# Side-chain replacements in a minibinder for a sensory rhodopsin transducer

The binding site on the sensory rhodopsin transducer from Flavobacteriaceae poses a problem of mixed chemistry. Its strands and loops place nonpolar side chains among lysines and arginines, so a binder must cover hydrophobic surface while leaving charged groups either paired or solvated. Here an 86-residue minibinder is varied against this site. All structures and outcomes below come from computational modelling and, though plausible, have not been checked by experiment.

Target sequence, which may represent one domain of the protein: MKAIGKLDWAFSAGKIPLQSIGEEPKFTSNDKLAILNTSEEKAIIELFIFYENRKPMGPYSVTIKPLRLKKIRFNDLIDPEAIMLEQNYSCYIKTNVKVVIQFSRMNTGNNKVSEMSSMAFPVES

Starting binder sequence: SIVVITIPVGEKSEAFLVVEGEDATVFFYFDDGNDNTEKAEKITRFTLKDGKLTANEPTDVKLSLSDDKNEATVEVDGVEYSAERQ

In silico complex, binder last:
Amino acid sequence: MKAIGKLDWAFSAGKIPLQSIGEEPKFTSNDKLAILNTSEEKAIIELFIFYENRKPMGPYSVTIKPLRLKKIRFNDLIDPEAIMLEQNYSCYIKTNVKVVIQFSRMNTGNNKVSEMSSMAFPVES
Amino acid sequence: SIVVITIPVGEKSEAFLVVEGEDATVFFYFDDGNDNTEKAEKITRFTLKDGKLTANEPTDVKLSLSDDKNEATVEVDGVEYSAERQ
Repeated sequence: MKAIGKLDWAFSAGKIPLQSIGEEPKFTSNDKLAILNTSEEKAIIELFIFYENRKPMGPYSVTIKPLRLKKIRFNDLIDPEAIMLEQNYSCYIKTNVKVVIQFSRMNTGNNKVSEMSSMAFPVES
Repeated sequence: SIVVITIPVGEKSEAFLVVEGEDATVFFYFDDGNDNTEKAEKITRFTLKDGKLTANEPTDVKLSLSDDKNEATVEVDGVEYSAERQ
């Protein structure tokens, strides 16, 4: 069976707000990835974070069992270091097997909940 | 190119329609009880040719896809779910 998706992905609109209201972790402001592994192989995901005025940070490593969807919060990434709050960042994502990646953000500040999601950009070489 | 449409079917469950070339696949993922992880429980394959979807094997899943590939409807067990491309 042929794996679906791409090996390289990017997105450019990350920002983890400092303010959040709600029960942790479900209802606090967050940036998330949903990573779909349609293959019979374990997916090994490496994320590299780029800020405006700093050297890239990474890799942050995530693994996903065969035939699994995994949702991860950027807020929860701490190794090698926590993602800077209130800073714009972009992310480049490498994988060993083809995956499909969706990015979403939930903001619970200002007595409102807003949420957006989109597929990350597949990178062609 | 690849088109992905995410179709919510429950609180911690989704159907993913993934279209690449002539291949259209619906993956049904359900909460597997582990840390933010869902498992594929049903995978249904279709061939998209000349604007027509044909299931590759007999299935109880019905799939429709708009001509611009921006809207999809999936019916399973008599329940219909729809979504737009994100």

Each mutant carries one replacement in the binder and is compared with the template, meaning the best design up to that point. A replacement is carried forward only when the mutant improves on the template.

## 1. A40E

The A40E replacement is predicted to stabilize the complex, and the mutant becomes the template. Ala40, in a binder loop, rests against target Leu67 and shares a backbone hydrogen bond with it. Glu40 instead lies along target Arg68 and forms a salt bridge. The binder also shifts: its Ile2 reaches target Gly5, Lys6 and Trp9, while its Phe27 leaves target Ile4 and Thr38. The benefit may come from the charge pair, the repositioning or both.

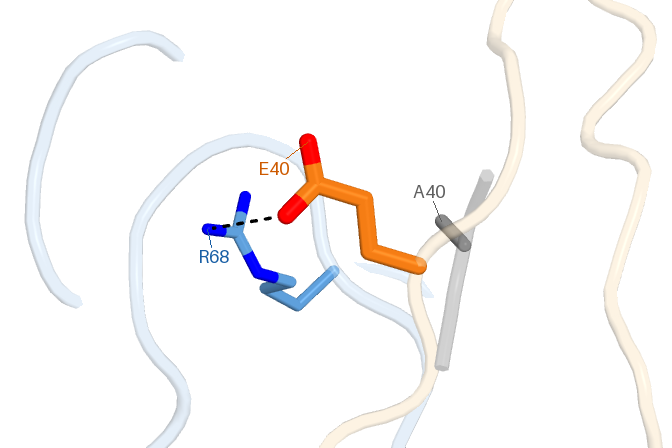
A40E beside target Arg68, with the old binder laid onto the new pose, the old side chain in gray, the new one in orange and the target in blue. Only one of the repeated predictions is pictured each time, with dashes for its possible hydrogen bonds; the text counts only contacts that most of the models share.

## 2. N36T

With N36T, predicted binding is weaker. Binder loop residue Asn36 makes a backbone hydrogen bond with target Lys71 and another hydrogen bond to target Asp76, whereas Thr36 only grazes Lys71. Threonine has a shorter polar reach and branches next to the backbone, which may make both bonds harder to form.

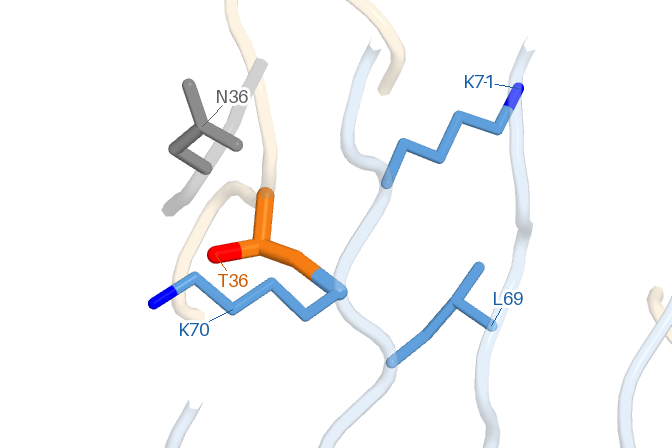
N36T near target Leu69, Lys70 and Lys71, with the old binder superimposed on the new pose.

## 3. V18I

Predicted affinity decreases sharply with V18I. Val18, on the binder's second strand, sits against target Ile4 and Val100, but the mutant cannot be placed on the target with confidence. Isoleucine adds just one methylene group, so the result suggests a tight space, although no reliable structure is available to show a clash.

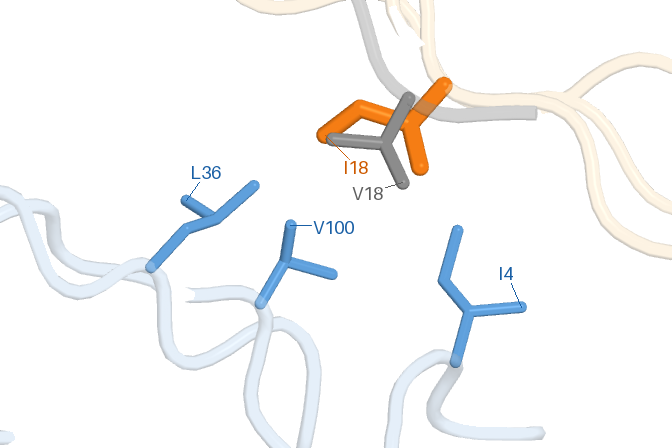
V18I with target Ile4, Leu36 and Val100.

## 4. N36E

N36E is expected to reduce affinity. The hydrogen bonds from binder Asn36 to target Lys71 and Asp76 disappear, and Glu36 finds no lasting partner. Binder Lys39 also loses its backbone bond to target Leu69. Repulsion from Asp76 may contribute, but since neutral threonine is also unfavorable, the simpler inference is that asparagine helps align this loop with the target strand.

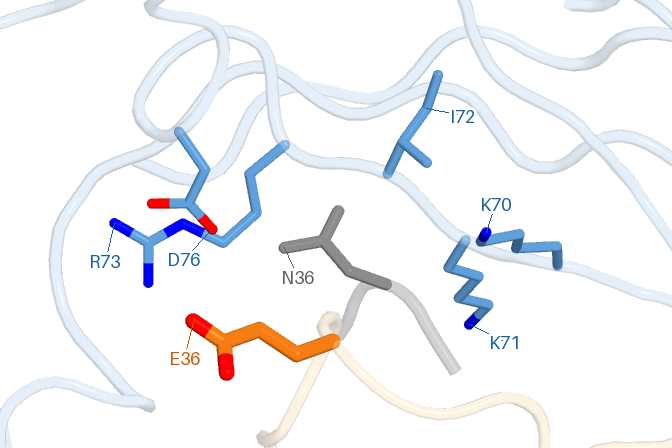
N36E alongside target Lys70 through Arg73 and Asp76.

## 5. E20D

The E20D mutant has weaker predicted binding than the template. From the binder's second strand, Glu20 forms a hydrogen bond to the backbone of target Gly5 and a salt bridge with target Lys6. Asp20 maintains neither. The charge is the same, so the likely cause in this template is the shorter reach of aspartate.

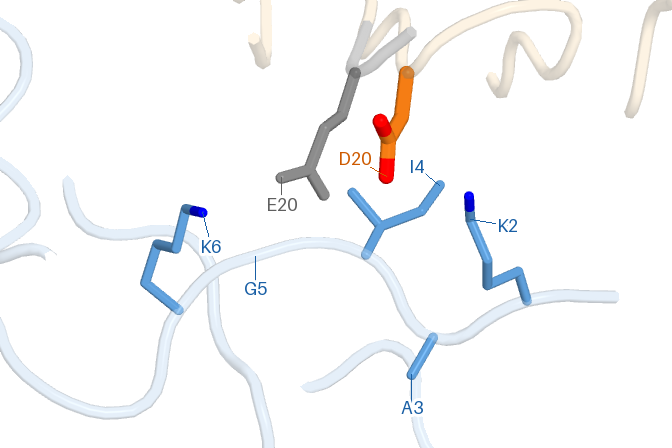
E20D next to the target segment from Lys2 to Lys6.

## 6. I2V

I2V is predicted to destabilize the complex severely. Ile2, near the binder's amino terminus, contacts target Gly5, Lys6, Trp9 and Met119, and with valine the model finds no dependable binding arrangement. This particular template may rely on that packing to hold its position, but the contacts alone do not explain so large an effect from one carbon.

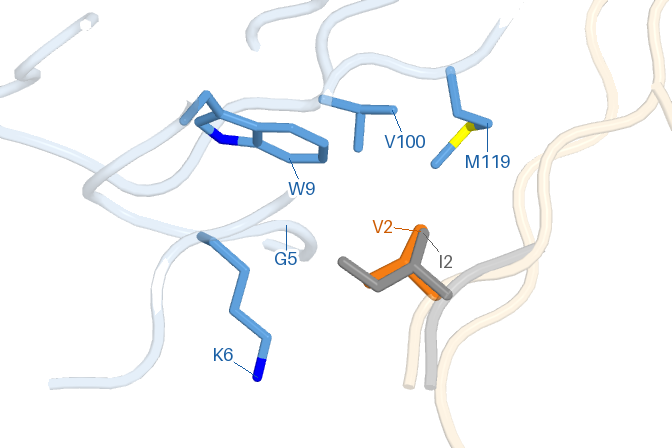
I2V among target Gly5, Lys6, Trp9, Val100 and Met119.

## 7. E41L

Predicted affinity increases with E41L, which is carried forward. Binder loop residue Glu41 has no persistent contact with the target, whereas Leu41 settles against target Leu36, Leu67 and Arg68. Binder Phe27 also regains target Ile4 and Thr38. Leucine probably suits this patch because the two target leucines and the aliphatic stem of the arginine offer a nonpolar surface, where a carboxylate would be costly to bury.

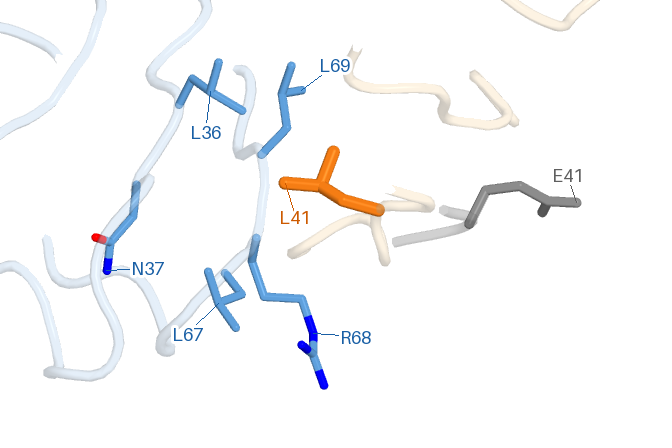
E41L with target Leu36, Leu67 and Arg68, the old binder overlaid on the new pose.

## 8. I43E

For I43E, predicted binding is weaker. Both Ile43 and Glu43, on the binder's fourth strand, touch target Met1, but a charged group is presumably a poorer neighbor for methionine. The salt bridge between binder Glu40 and target Arg68 is also lost, and a new contact between binder Leu41 and target Leu69 apparently does not compensate.

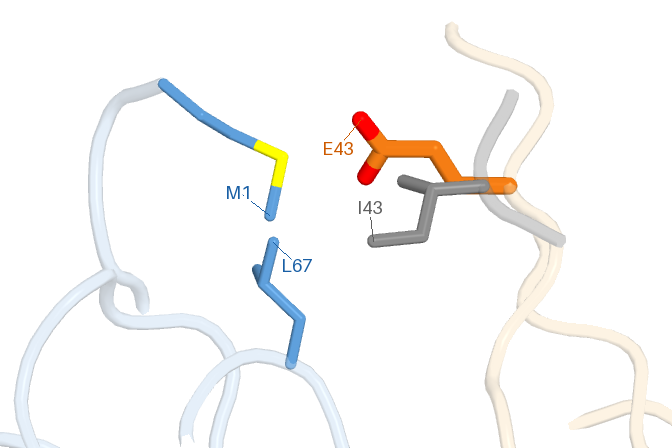
I43E near target Met1 and Leu67.

## 9. L41V

L41V leaves predicted affinity essentially unchanged, and the template keeps leucine. Binder Leu41 lies firmly against target Leu36, Leu67 and Arg68, while Val41 only brushes target Leu36, Leu67 and Leu69. A smaller aliphatic residue thus seems sufficient, which suggests that nonpolar character matters more here than close packing.

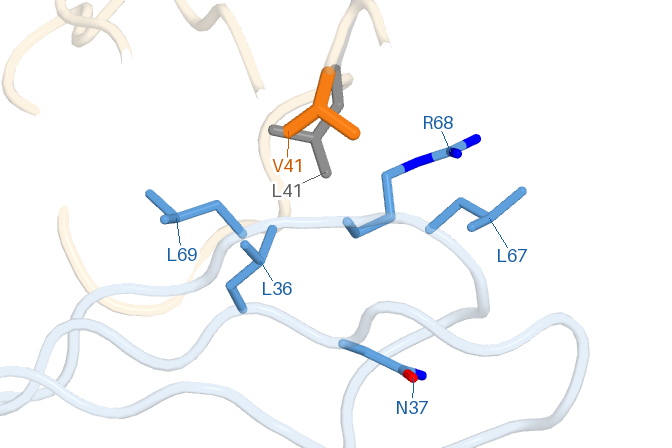
L41V facing target Leu36, Leu67, Arg68 and Leu69.

## 10. L41D

The L41D replacement is predicted to destabilize the complex. Binder Asp41 gives up leucine's contacts with target Leu36, Leu67 and Arg68, and forms no steady salt bridge with the arginine. Binder Tyr29 and Asp31 also lose their polar links to target Lys71. Like the original glutamate, aspartate probably prefers water to this largely nonpolar patch.

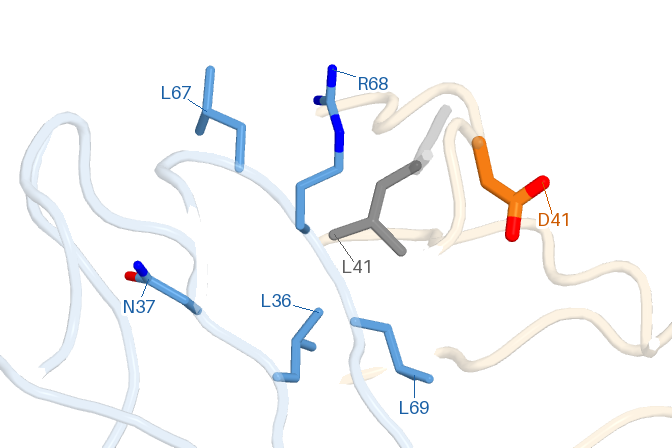
L41D with target Leu36, Asn37 and Leu67 through Leu69.

## 11. E38D

E38D is expected to enhance affinity, and it enters the template. Binder loop residue Glu38 lies against target Ile64, Lys65, Arg68 and Lys70, with a hydrogen bond to the Lys65 backbone. Asp38 keeps that bond and the packing with Lys65 and Arg68, and now forms a salt bridge with Lys70. The shorter side chain appears to place its charge better. Elsewhere, binder Phe16 gains target Leu36, while binder Glu20 loses its bonds to target Gly5 and Lys6.

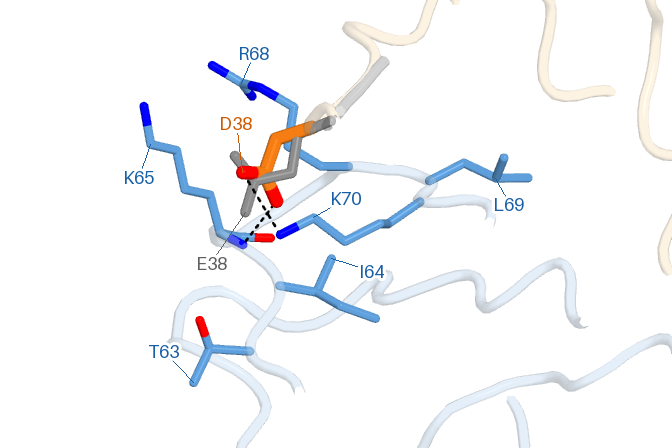
E38D beside target Ile64, Lys65, Arg68 and Lys70.

## 12. D38Y

Predicted binding is much weaker with D38Y. Binder Asp38's links to target Lys65 and Lys70 are lost, and Tyr38 instead contacts target Leu69 and Lys71, making a backbone hydrogen bond with Leu69. Binder Glu40 comes away from target Arg68, and binder Leu41 from target Leu67. The large neutral ring seems both to remove a charge pair and to displace the loop along the target strand.

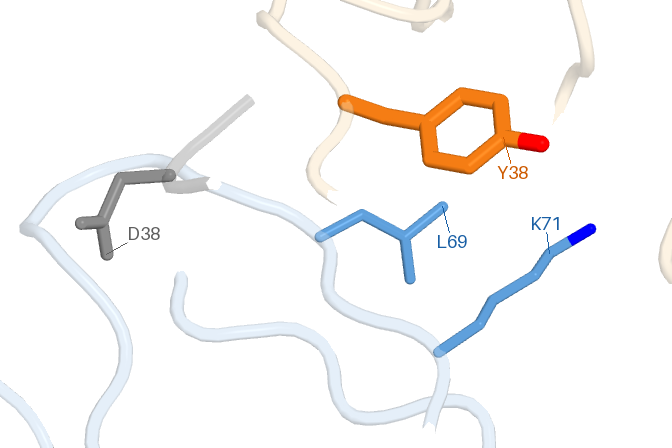
D38Y with target Leu69 and Lys71, the old binder laid onto the new pose.

## 13. E20D

On the present template, E20D has little effect on predicted affinity and is not adopted. Binder Glu20 now only skims target Ile4 and Gly5, and Asp20 skims Ile4. In mutant 5 the same replacement removes a hydrogen bond and a salt bridge. Here both are already absent, which plausibly leaves little to lose.

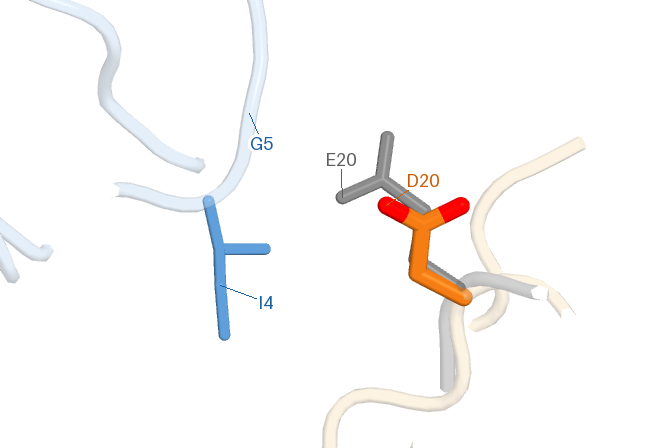
E20D near target Ile4 and Gly5.

## 14. Y29A

Y29A is expected to reduce affinity greatly. Tyr29, on the binder's third strand, covers target Leu69 and Lys71, whereas Ala29 reaches only Leu69. That lost contact hardly accounts for the size of the effect. Cutting the side chain back to a methyl group may also leave a gap at the interface or deprive the adjacent binder loop of support.

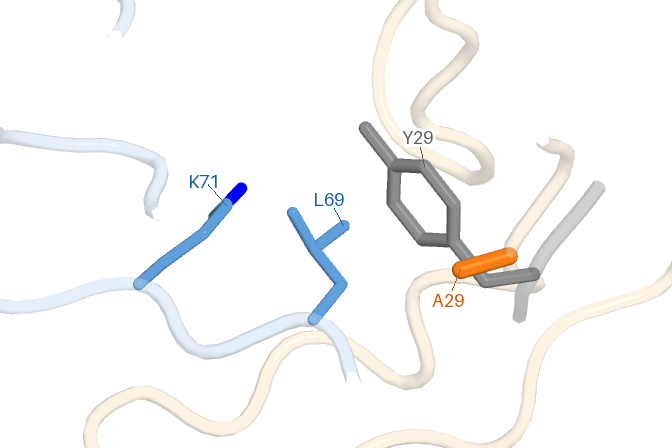
Y29A opposite target Leu69 and Lys71.

## 15. V4L

With V4L, predicted binding is stronger, and the mutant becomes the template. Val4, on the binder's first strand, contacts target Met119, and the longer Leu4 reaches target Gln102 as well. Hydrogen bonds return between binder Glu20 and target Gly5 and between binder Tyr29 and target Lys71, although binder Phe16 withdraws from target Leu36 and Gln102. Leucine probably fills space that valine leaves open.

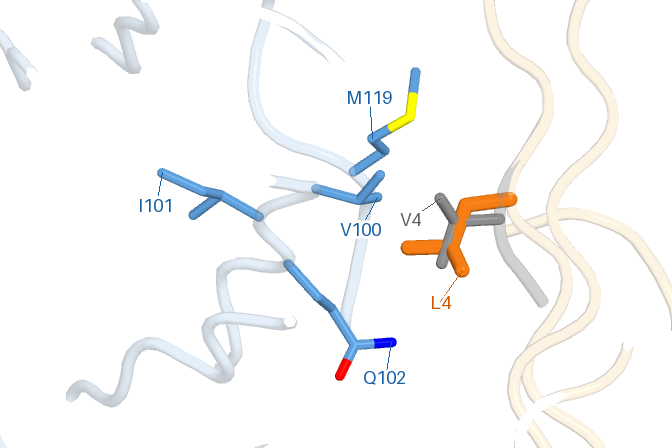
V4L with target Val100, Ile101, Gln102 and Met119.

## 16. L41W

Predicted affinity decreases steeply for L41W. Binder Trp41 retains leucine's contacts with target Leu36, Leu67 and Arg68 and adds target Asn37 and Leu69, while binder Phe16 trades target Ala34 for Leu36. These contacts do not explain the outcome. The rigid indole may be too large to fit without strain, even though it touches more of the target.

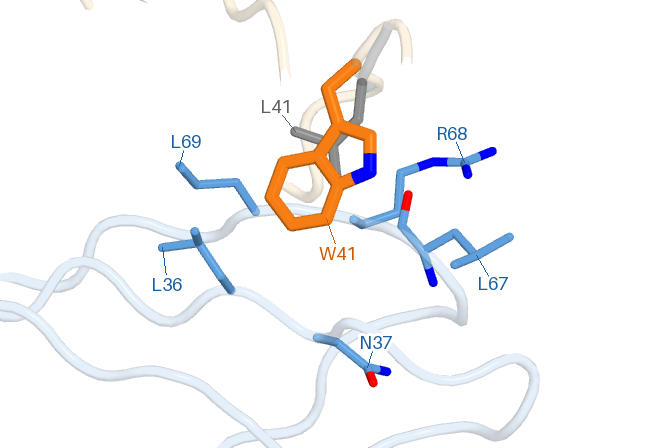
L41W among target Leu36, Asn37, Leu67, Arg68 and Leu69.

## 17. Y29I

Predicted binding is about the same with Y29I, so tyrosine stays in the template. Binder Ile29 still rests on target Leu69 but lacks tyrosine's packing and hydrogen bond with target Lys71, against which binder Asp31 now packs. Comparison with alanine, which also loses Lys71, suggests that this position needs hydrophobic bulk more than an aromatic ring or a hydroxyl group.

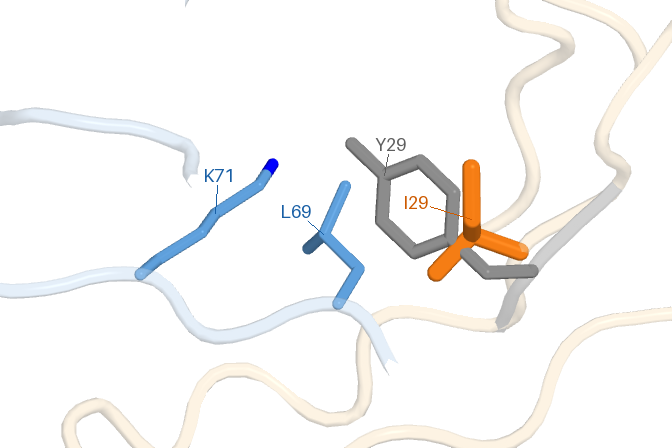
Y29I beside target Leu69 and Lys71.

## 18. L41Y

L41Y is predicted to destabilize the complex markedly. Binder Tyr41 leaves the patch formed by target Leu36, Leu67 and Arg68 for target Leu69 and Lys71, pairing its backbone with Leu69. The binder shifts, its Lys39 now bonds to the Lys71 backbone, and its Val18 and Asp35 lose target Val100 and Lys32, respectively. Together with the tryptophan result, this implies that the patch accommodates large aromatic rings poorly.

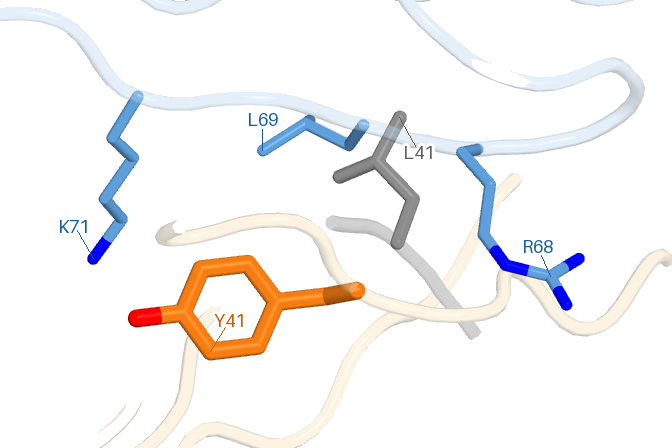
L41Y near target Arg68, Leu69 and Lys71, with the old binder superimposed on the new pose.

## 19. I2V

In this template, I2V makes no appreciable difference to predicted affinity, and isoleucine is retained. Binder Val2 keeps contact with target Lys6 and Met119 but loses target Gly5 and Trp9, while binder Phe16 and Asp23 gain target Leu36 and Ile4, respectively. The contrast with mutant 6 suggests that the interface now depends less on position 2. E41L, E38D and V4L have all been added since then, so the tolerance cannot be assigned to any one of them.

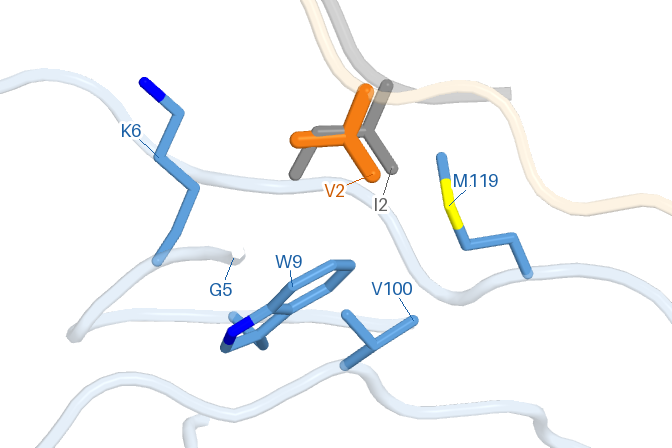
I2V with target Gly5, Lys6, Trp9, Val100 and Met119.

## The resulting design and the preferences of the site

The best design of the series is mutant 15, which combines V4L, E38D, A40E and E41L. Its predicted binding is far stronger than that of the starting binder, and its interface is modelled with confidence.

Final binder sequence: SIVLITIPVGEKSEAFLVVEGEDATVFFYFDDGNDNTDKELKITRFTLKDGKLTANEPTDVKLSLSDDKNEATVEVDGVEYSAERQ

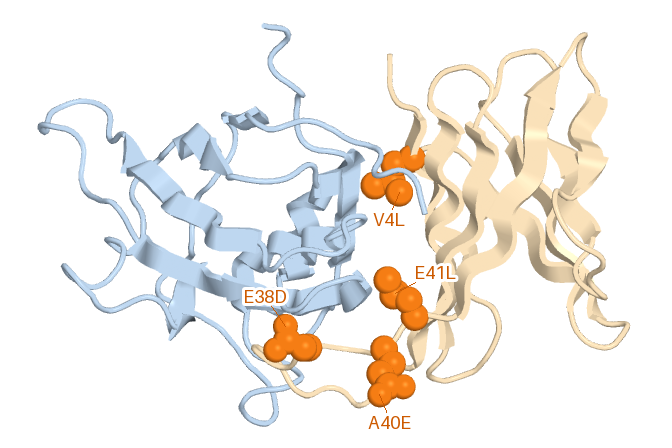
The whole final complex, with the target in pale blue, the binder in pale orange and the side chains that differ from the start as orange spheres.

The predictions favor a hydrophobic binder face with carefully sized side chains. Leucine at binder position 4 spans target Gln102 and Met119, and valine at position 18 fits against target Ile4 and Val100. Position 29 needs a substantial residue, tyrosine or isoleucine, over target Leu69. Position 41 takes leucine or valine near target Leu36 and Leu67, and position 43 prefers isoleucine to glutamate beside target Met1. Binder Phe16 and Phe27 extend this face, although neither is varied here.

Along the target's basic stretch from Lys65 to Lys71, the models favor a binder loop that pairs backbone with backbone and supplies acidic groups of suitable length. Binder Asn36 and Lys39 bond to the backbone of target Lys71 and Leu69, respectively, and binder Asp38 pairs with target Lys70. Binder Glu40 lies along target Arg68, though their salt bridge is absent from the final model. Binder Ile2 and Glu20 are the safer choices at their positions, since shortening either is costly in one template and neutral in another.

The predictions argue against acidic residues at binder positions 41 and 43, large aromatic rings at 38 and 41, isoleucine at 18, alanine at 29, and threonine or glutamate at 36. Despite the target's many positive charges, they favor a carboxylate only where it can reach a partner without displacing nonpolar packing or backbone hydrogen bonds.